Mutating a minibinder against a Devosia GNAT acetyltransferase

A tryptophan on one of the target's strands marks this site, with a phenylalanine, a lysine and an acidic loop nearby. The target is an acetyltransferase (GNAT) family protein from Devosia, and the design is an 89-residue minibinder.

Target sequence: MGGVLRLRKHLSGPLLAPAWPAGVRLLPVSTVAPEALHAILETAYANGFGSVPAFADWWLSITSDEEYDPALVFIAADETDQPIGLALCWTGGFIKDIAVSQPWRGKGIGESLLHAVFAAFKHRGLEHVDLKVMAANAPAICLYHRVGMVEVAL

Starting binder: NERLKELYEKFLAQDPKNFADFKEFMKEEGGGIRRELRRHRQESTSLEDDALQERAERFFVAFLRGGEDDFEALVEELKKIMKKAVYGT

This is the structural model for those sequences.
């Protein structure tokens, strides 16, 4: 049961539009304090199987990367514009991180973030989007299957 | 990864002797090295390669912040990271 899976969404077929809960919307990364994004990831990785570097190192690492694109940072926010979910992607068609803050889980936000990601990469002409997930992370894998991602061989 | 091996061999052949030469090498090749190290991790299911990628990103942060006094440590760290990615050792 150990190990890591690579999952893929093929973008050639029809895609579902994101469906947001009432009061939830996407914000551009330029309107959000990046410390809030870091906090979402820190909390999500508190399970002991990963870590996030300290904020300043984390942000420098992301924003100095050639594959960083602010248009590929998907931020779900509540009605007061507080960030509650994040999908952070590389231009080459890879989801680096995806997380929803605990009070907001189970409301379809993760699914909607993924649909927004898929639509953005399809618009850019990519044929697929990938991520890696620990095989033991059954809730995440269930979500990824629901949005049509499939395991691919490496 | 054949491209990553080419970059590693190029780095060893350049053998920068000071921080200015190292910065010039990294200006030319650093982006490609970073991209290929990410690709190496993305194409692996090994937790060891995930850890190697984290180590590589710490290196790039340290390089971006570094100065002349960091030269020898940074050159040695990059050699070790790339060697491990190419040969597993």
């Amino acid at each position: 049961m150990g190990g890591v899976l690579r999952l893929r969404k093929h973008l050639s077929g029809p895609l579902l539009a994101p469906a947001w809960p009432a009061g939830v919307r996407l914000l551009p990364v330029s309107t959000v304090a990046p410390e809030a994004l870091h906090a979402i990831l820190e909390t999500a990785y508190a399970n002991g199987f990963g870590s996030v570097p300290a904020f300043a190192d984390w942000w420098l690492s992301i924003t100095s990367d050639e594959e960083y694109d602010p248009a590929l940072v998907f931020i779900a926010a509540d009605e007061t514009d507080q960030p509650i979910g994040l999908a952070l992607c590389w231009t080459g068609g890879f989801i680096k991180d995806i997380a929803v803050s605990q009070p907001w889980r189970g409301k379809g936000i993760g699914e909607s973030l993924l649909h927004a990601v898929f639509a953005a990469f399809k618009h850019r002409g990519l044929e697929h989007v990938d991520l890696k997930v620990m095989a033991a992370n059954a809730p995440a894998i269930c979500l990824y299957h629901r949005v049509g991602m499939v395991e691919v061989a490496l | 990864n054949e491209r990553l091996k080419e970059l590693y061999e190029k780095f060893l052949a350049q053998d920068p002797k000071n921080f200015a030469d190292f910065k010039e090498f990294m200006k030319e090749e650093g982006g490609g090295i970073r991209r290929e190290l990410r690709r190496h991790r993305q194409e692996s299911t090994s937790l060891e390669d995930d850890a190697l990628q984290e180590r590589a990103e710490r290196f790039f942060v340290a390089f971006l912040r570094g100065g002349e006094d960091d030269f020898e440590a940074l050159v040695e760290e990059l050699k070790k990271i790339m060697k491990k990615a190419v040969y597993g050792t």

All structures and outcomes here are computed predictions, not laboratory measurements.

The binder meets the target with its second helix, its third helix and the loop between them. Each candidate carries mutations in the parent, the best design so far, and is compared with it. Mutated residues always belong to the binder.

1. Arg34→Gln/Arg65→Asn changes both helices. In helix 2, Arg34 hydrogen-bonds to the target's Ser61 and Ser64 and forms a salt bridge with its Asp65. In helix 3, Arg65 pairs with target Asp57 and rests on Leu60. Introduced into the parent, the mutations produce a large loss in predicted binding. The binder cannot be placed reliably, perhaps because short, neutral amides cannot replace the arginines' charge pairing.

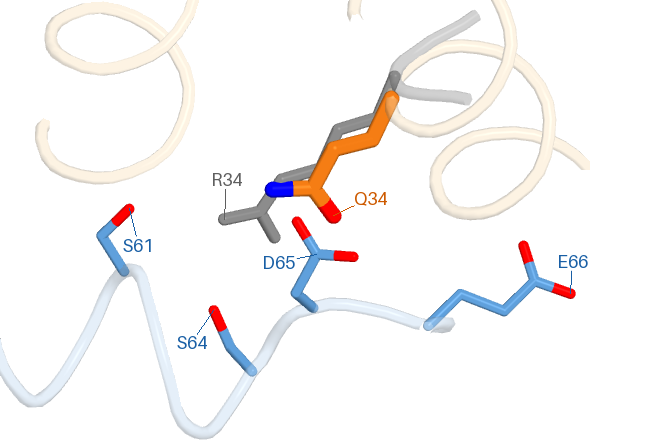
Arg34→Gln, with the old side chain in gray, the new one in orange and target Ser61, Ser64, Asp65 and Glu66 in blue. Only one of the repeated predictions is pictured each time, with dashes for its possible hydrogen bonds; some don't hold up in repeat predictions, and the text doesn't count them.

2. Thr45→Ser/Arg65→Leu trims a loop residue lying against target Val4 and Leu154 and replaces the partner of target Asp57. The pair is worth a look, because it sharply impairs modelled binding. Ser45 trades its packing for a backbone-to-backbone hydrogen bond with Val4, while Leu65 keeps target Leu60 but has no salt bridge. Binder Arg34 also loses its bond to the backbone of target Ser64. Either mutation could be responsible.

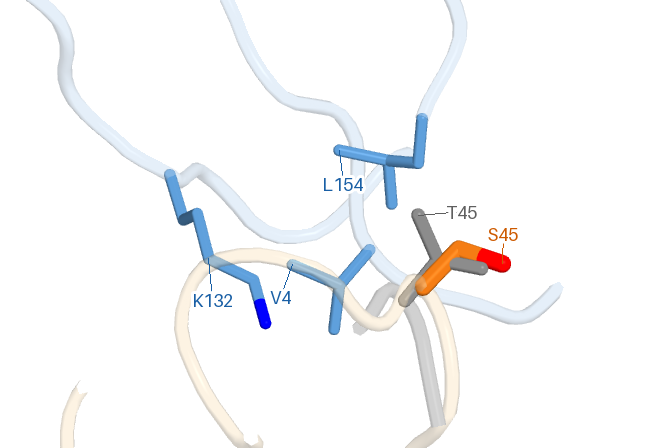
Thr45→Ser beside target Val4, Lys132 and Leu154.

3. Gln42→Arg/Thr45→Asp alters helix 2 and the loop. Gln42 lies against target Phe94 and bonds through its backbone to target Arg6, while Thr45 touches target Val4 and Leu154. Per the model, binding moves far downward from the parent. No dependable arrangement emerges. A new positive charge near Arg6 may be unwelcome, though this candidate cannot separate the two mutations.

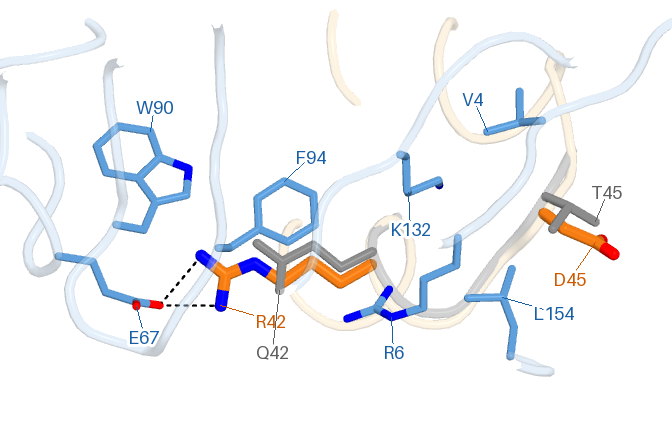
Gln42→Arg/Thr45→Asp among target residues including Val4, Arg6, Phe94 and Leu154.

4. Glu57→Lys reverses a charge in helix 3, where the glutamate hydrogen-bonds to target Ser61 and sits close to the similarly charged target Asp65. The mutation likely makes the design a much looser binder than the parent. Its position on the target becomes uncertain. Relieving the repulsion looks sensible on paper, but the Ser61 bond may matter more, or lysine may repel the binder's own arginines around Asp65.

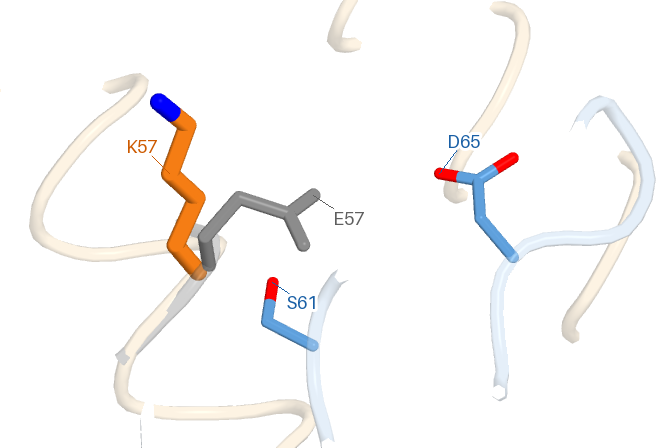
Glu57→Lys with target Ser61 and Asp65.

5. Glu43→Asn/Thr45→Asp moves a negative charge from helix 2 into the loop. Glu43 only grazes target Arg6 and Leu154, and Thr45 rests on target Val4 and Leu154. Together, the mutations produce a gain in predicted binding, and this candidate becomes the parent. Asn43 hydrogen-bonds to Arg6, and Asp45 stays against Leu154. Elsewhere, binder Arg34 gains a hydrogen bond to target Ser61 and binder Leu47 leaves Val4. The bond to Arg6 is a plausible contributor, but neither mutation is tested alone.

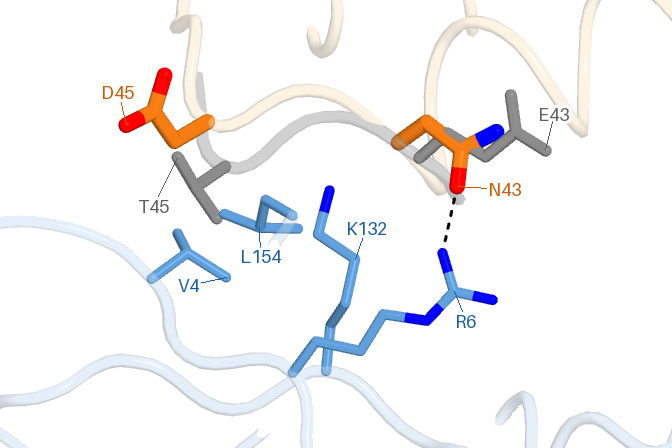
Glu43→Asn/Thr45→Asp near target Val4, Arg6, Lys132 and Leu154.

6. Gln42→Glu/Arg65→Leu replaces the glutamine that meets target Arg6 and Phe94 and the arginine that meets target Asp57 and Leu60. The combination deserves attention because it severely impairs computed binding. Glu42 keeps the glutamine's contacts and Leu65 still touches Leu60, so the visible loss is the Asp57 salt bridge. That fits candidate 2, although a cost from the new charge at position 42 remains possible.

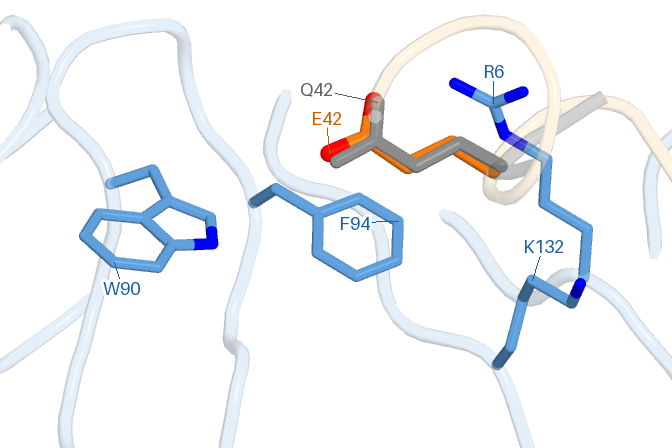
Gln42→Glu with target Arg6, Trp90, Phe94 and Lys132.

7. Arg41→Pro/Asp45→Thr puts proline in helix 2 and restores the loop's threonine. Arg41 bonds through its backbone to target Lys132, despite their like charges, and Asp45 leans on target Leu154. According to the model, binding moves steeply downward. Pro41 holds no consistent contact, Thr45 only brushes Leu154, and binder Asn43 loses its bond to target Arg6. Proline lacks a backbone amide hydrogen and may distort the end of the helix.

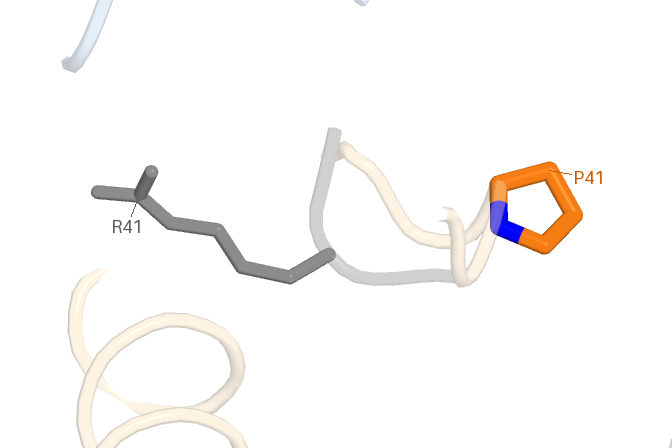
Arg41→Pro, with the old binder laid onto the new pose and no target residue near enough to draw.

8. Arg34→Glu/Asp50→Asn reverses the charge facing target Ser61, Ser64 and Asp65, and neutralizes a helix 3 residue that scarcely reaches target Lys132 in this parent. The result is likely a far looser binder. No trustworthy placement is found. Glutamate would put a negative charge against Asp65, which seems the more probable cause, though Asn50 may contribute.

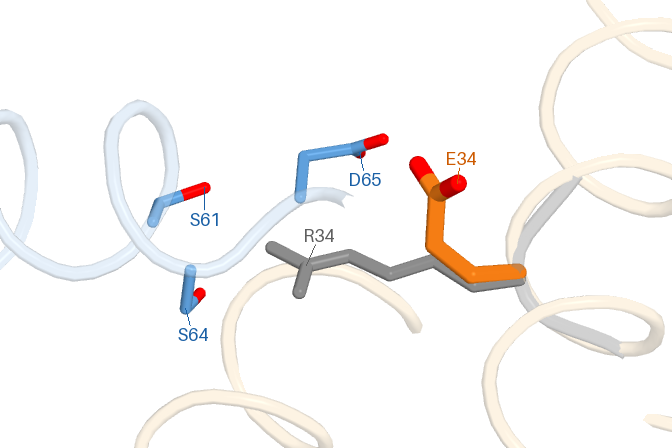
Arg34→Glu, with the variant laid onto the parent's pose beside target Ser61, Ser64 and Asp65.

9. Asp45→Thr/Leu64→Phe changes the loop residue on target Leu154 and enlarges the helix 3 residue on target Leu60. Placed in the parent, the pair produces a large loss in expected binding. Thr45 touches target Val4 and Leu154, and binder Leu47 returns to Val4, but Phe64 meets target Ser64 instead of Leu60. Binder Arg34 also loses a hydrogen bond to target Ser61. The ring may fit poorly where leucine sat, though the loop reversion could share the blame.

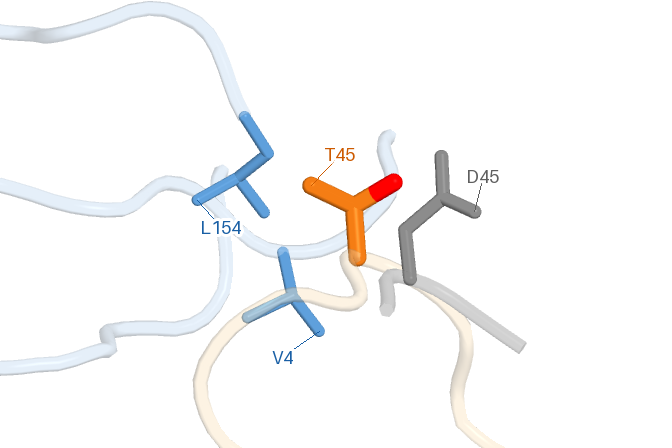
Asp45→Thr beside target Val4 and Leu154.

10. Glu57→Lys returns, now in the parent carrying Asn43 and Asp45, where Glu57 still bonds to target Ser61 near target Asp65. The repeat is instructive because it again greatly impairs predicted binding. Lys57 makes no lasting contact with the target. It apparently gives up the Ser61 bond without earning a salt bridge to Asp65.

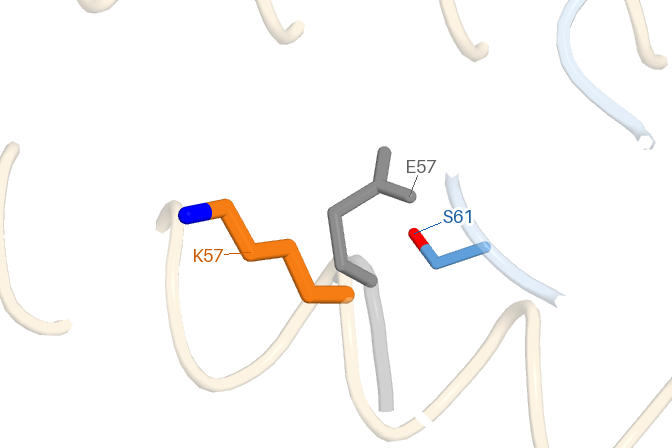
Glu57→Lys with target Ser61.

11. Glu57→Leu gives the same position, next to target Ser61 and Asp65, a nonpolar side chain. Per the model, binding moves downward, though less than with lysine. Leu57 lies against target Pro53 and Ser61. Binder Arg34 trades a hydrogen bond to Ser61 for packing, binder Val61 leaves that serine, and binder Arg38 gains packing on target Glu67. Added packing seems not to repay the polar contacts lost around Ser61.

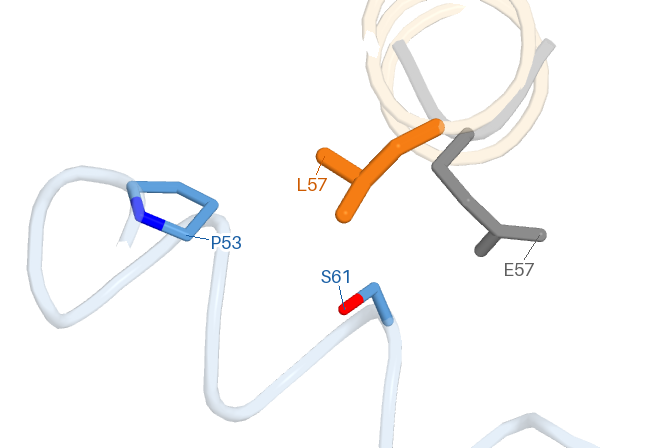
Glu57→Leu near target Pro53 and Ser61.

12. Arg38→Leu replaces a helix 2 arginine that forms salt bridges with target Asp65 and Glu67 while resting on target Trp90. This mutation likely makes the binder much looser than the parent. The complex has no reliable predicted geometry. Leucine might suit the tryptophan, but it offers the acidic loop no charge, which probably accounts for the loss.

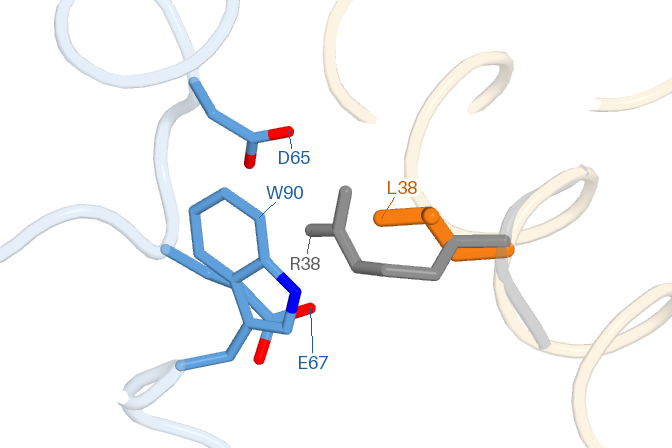
Arg38→Leu, with the variant laid onto the parent's pose near target Asp65, Glu67 and Trp90.

13. Arg41→Trp replaces the arginine whose backbone bonds to target Lys132 and whose charge sits close to that lysine's. Introduced into the parent, it produces a gain in predicted binding and is carried forward. Trp41 keeps the backbone bond and packs against target Phe94 and Lys132. Binder Asp45 gains a backbone-to-backbone bond with target Val4, while binder Arg34 loses a bond to target Ser61. The indole probably helps both by removing repulsion and by covering the phenyl ring and the lysine's hydrocarbon stem.

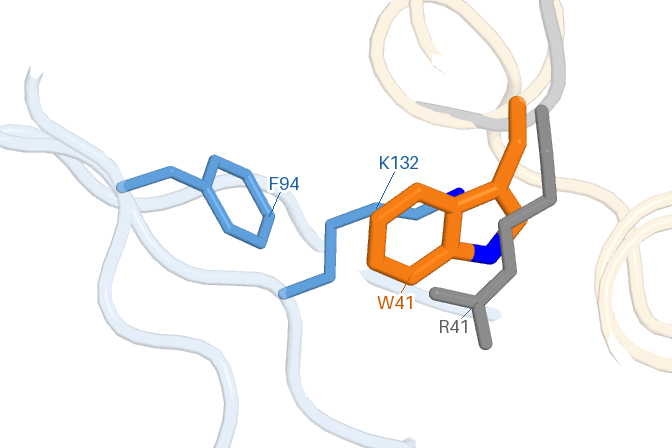
Arg41→Trp with target Phe94 and Lys132.

14. Leu47→Met alters a helix 3 residue that touches target Val4 in the new parent. The swap is worth a look, because it doesn't appreciably move modelled binding, and the parent keeps leucine. Met47 makes the same contact, suggesting that either nonpolar side chain serves here.

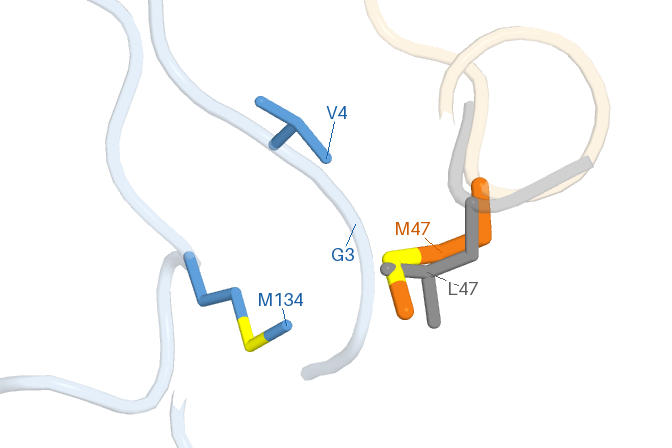
Leu47→Met among target Gly3, Val4 and Met134.

15. Arg38→Tyr/Glu54→Thr replaces the arginine spanning target Asp65, Glu67 and Trp90, along with a helix 3 glutamate that just skims target Ser51. In the model, binding moves sharply downward. The binder finds no convincing placement. Given candidate 12, the missing arginine is the likelier cause, since tyrosine cannot form its salt bridges either.

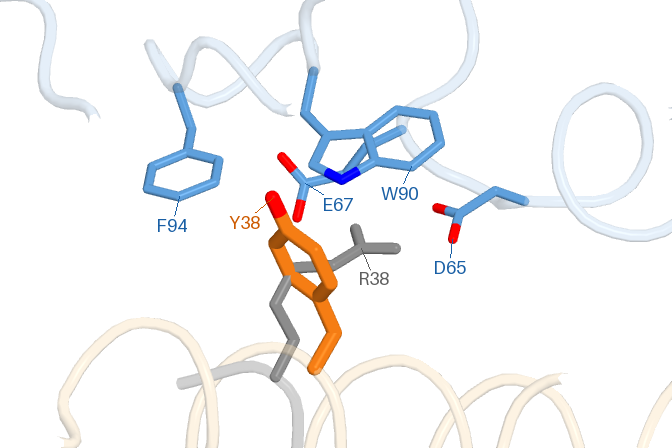
Arg38→Tyr with target Asp65, Glu67, Trp90 and Phe94.

16. Arg38→Asn offers target Asp65, Glu67 and Trp90 a small polar side chain in place of arginine. It likely makes a far looser binder than the parent. Asn38 hydrogen-bonds to Asp65 but misses Glu67 and Trp90. Binder Glu57 loses its bond to target Ser61, while binder Arg34 gains one there and loses its hold on the backbone of target Ser64. Polarity alone appears insufficient without arginine's reach and charge.

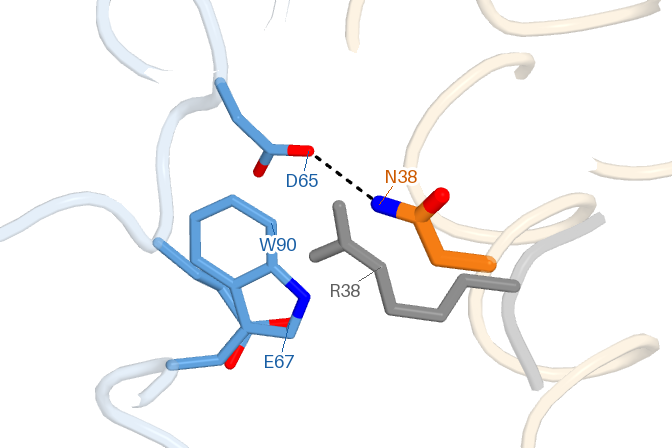
Arg38→Asn beside target Asp65, Glu67 and Trp90.

17. Asp45→Leu changes the loop residue that touches target Leu154 and pairs its backbone with that of target Val4. In the parent, it produces essentially no net change in computed binding, so aspartate stays. Leu45 keeps the backbone bond and lies against target Val4, Leu5 and Leu154. The negative charge seems dispensable, and the contacts do not explain why broader packing brings no gain.

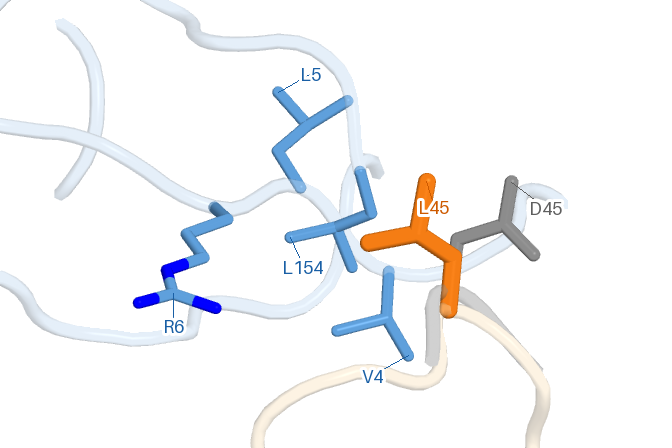
Asp45→Leu with target Val4, Leu5, Arg6 and Leu154.

18. Arg38→His/Asp45→Ser shortens both the partner of target Asp65, Glu67 and Trp90 and the loop residue beside target Val4 and Leu154. The pair merits a look because it heavily impairs predicted binding. How the binder would sit is left unresolved. Histidine is shorter than arginine and mostly neutral, so it probably shares the shortcomings of the other replacements at position 38, though an effect of Ser45 is not excluded.

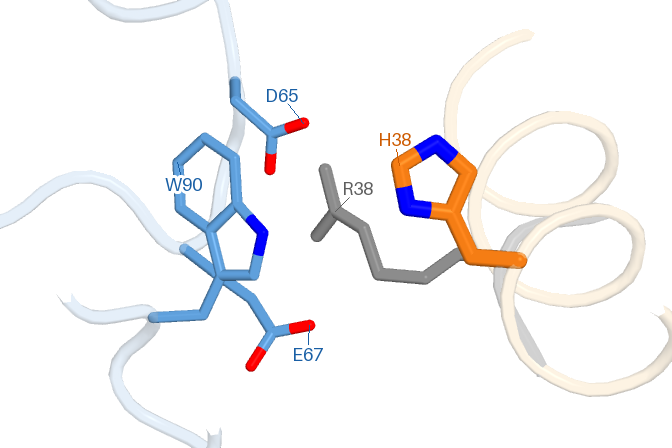
Arg38→His, with the variant laid onto the parent's pose beside target Asp65, Glu67 and Trp90.

The best design overall is candidate 13, which carries Arg41→Trp/Glu43→Asn/Thr45→Asp. Its predicted binding is far better than that of the starting design, and its interface is modelled with confidence.

Final binder: NERLKELYEKFLAQDPKNFADFKEFMKEEGGGIRRELRRHWQNSDSLEDDALQERAERFFVAFLRGGEDDFEALVEELKKIMKKAVYGT

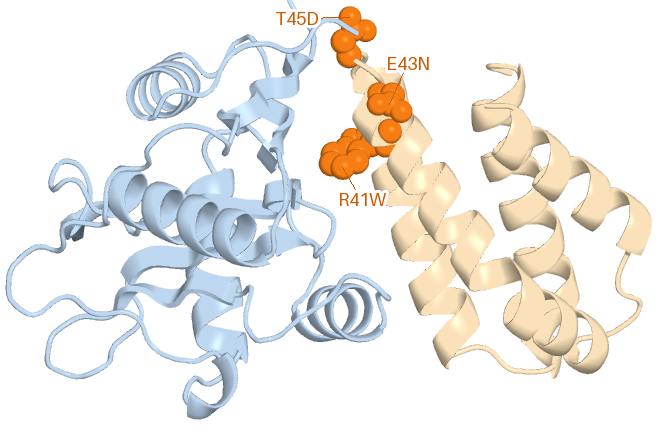
The whole final complex, with the target in pale blue, the binder in pale orange and the mutated side chains Trp41, Asn43 and Asp45 as orange spheres.

Against this target, the predictions favor long, positive side chains facing the acidic residues. The clearest case is binder Arg38, which reaches target Asp65, Glu67 and Trp90; every candidate lacking it fares far worse. Binder Arg34, at target Ser61, Ser64 and Asp65, and binder Arg65, at target Asp57, also appear important, although the evidence comes from paired mutations. Binder Arg35 pairs with target Glu66 but is untested.

Along the target's strands, the predictions prefer tryptophan to arginine at binder position 41, against target Phe94 and Lys132. They also favor binder Asn43, bonded to target Arg6, in combination with Asp45. Leucine does about as well at position 45, as does methionine in place of Leu47.

In helix 3, the predictions favor keeping binder Glu57, which bonds to target Ser61, despite the acid nearby: leucine is worse there, and lysine far worse. Proline at binder position 41, a charged residue at 42 and phenylalanine at 64 also look best avoided, with the caution that each appears only alongside another mutation.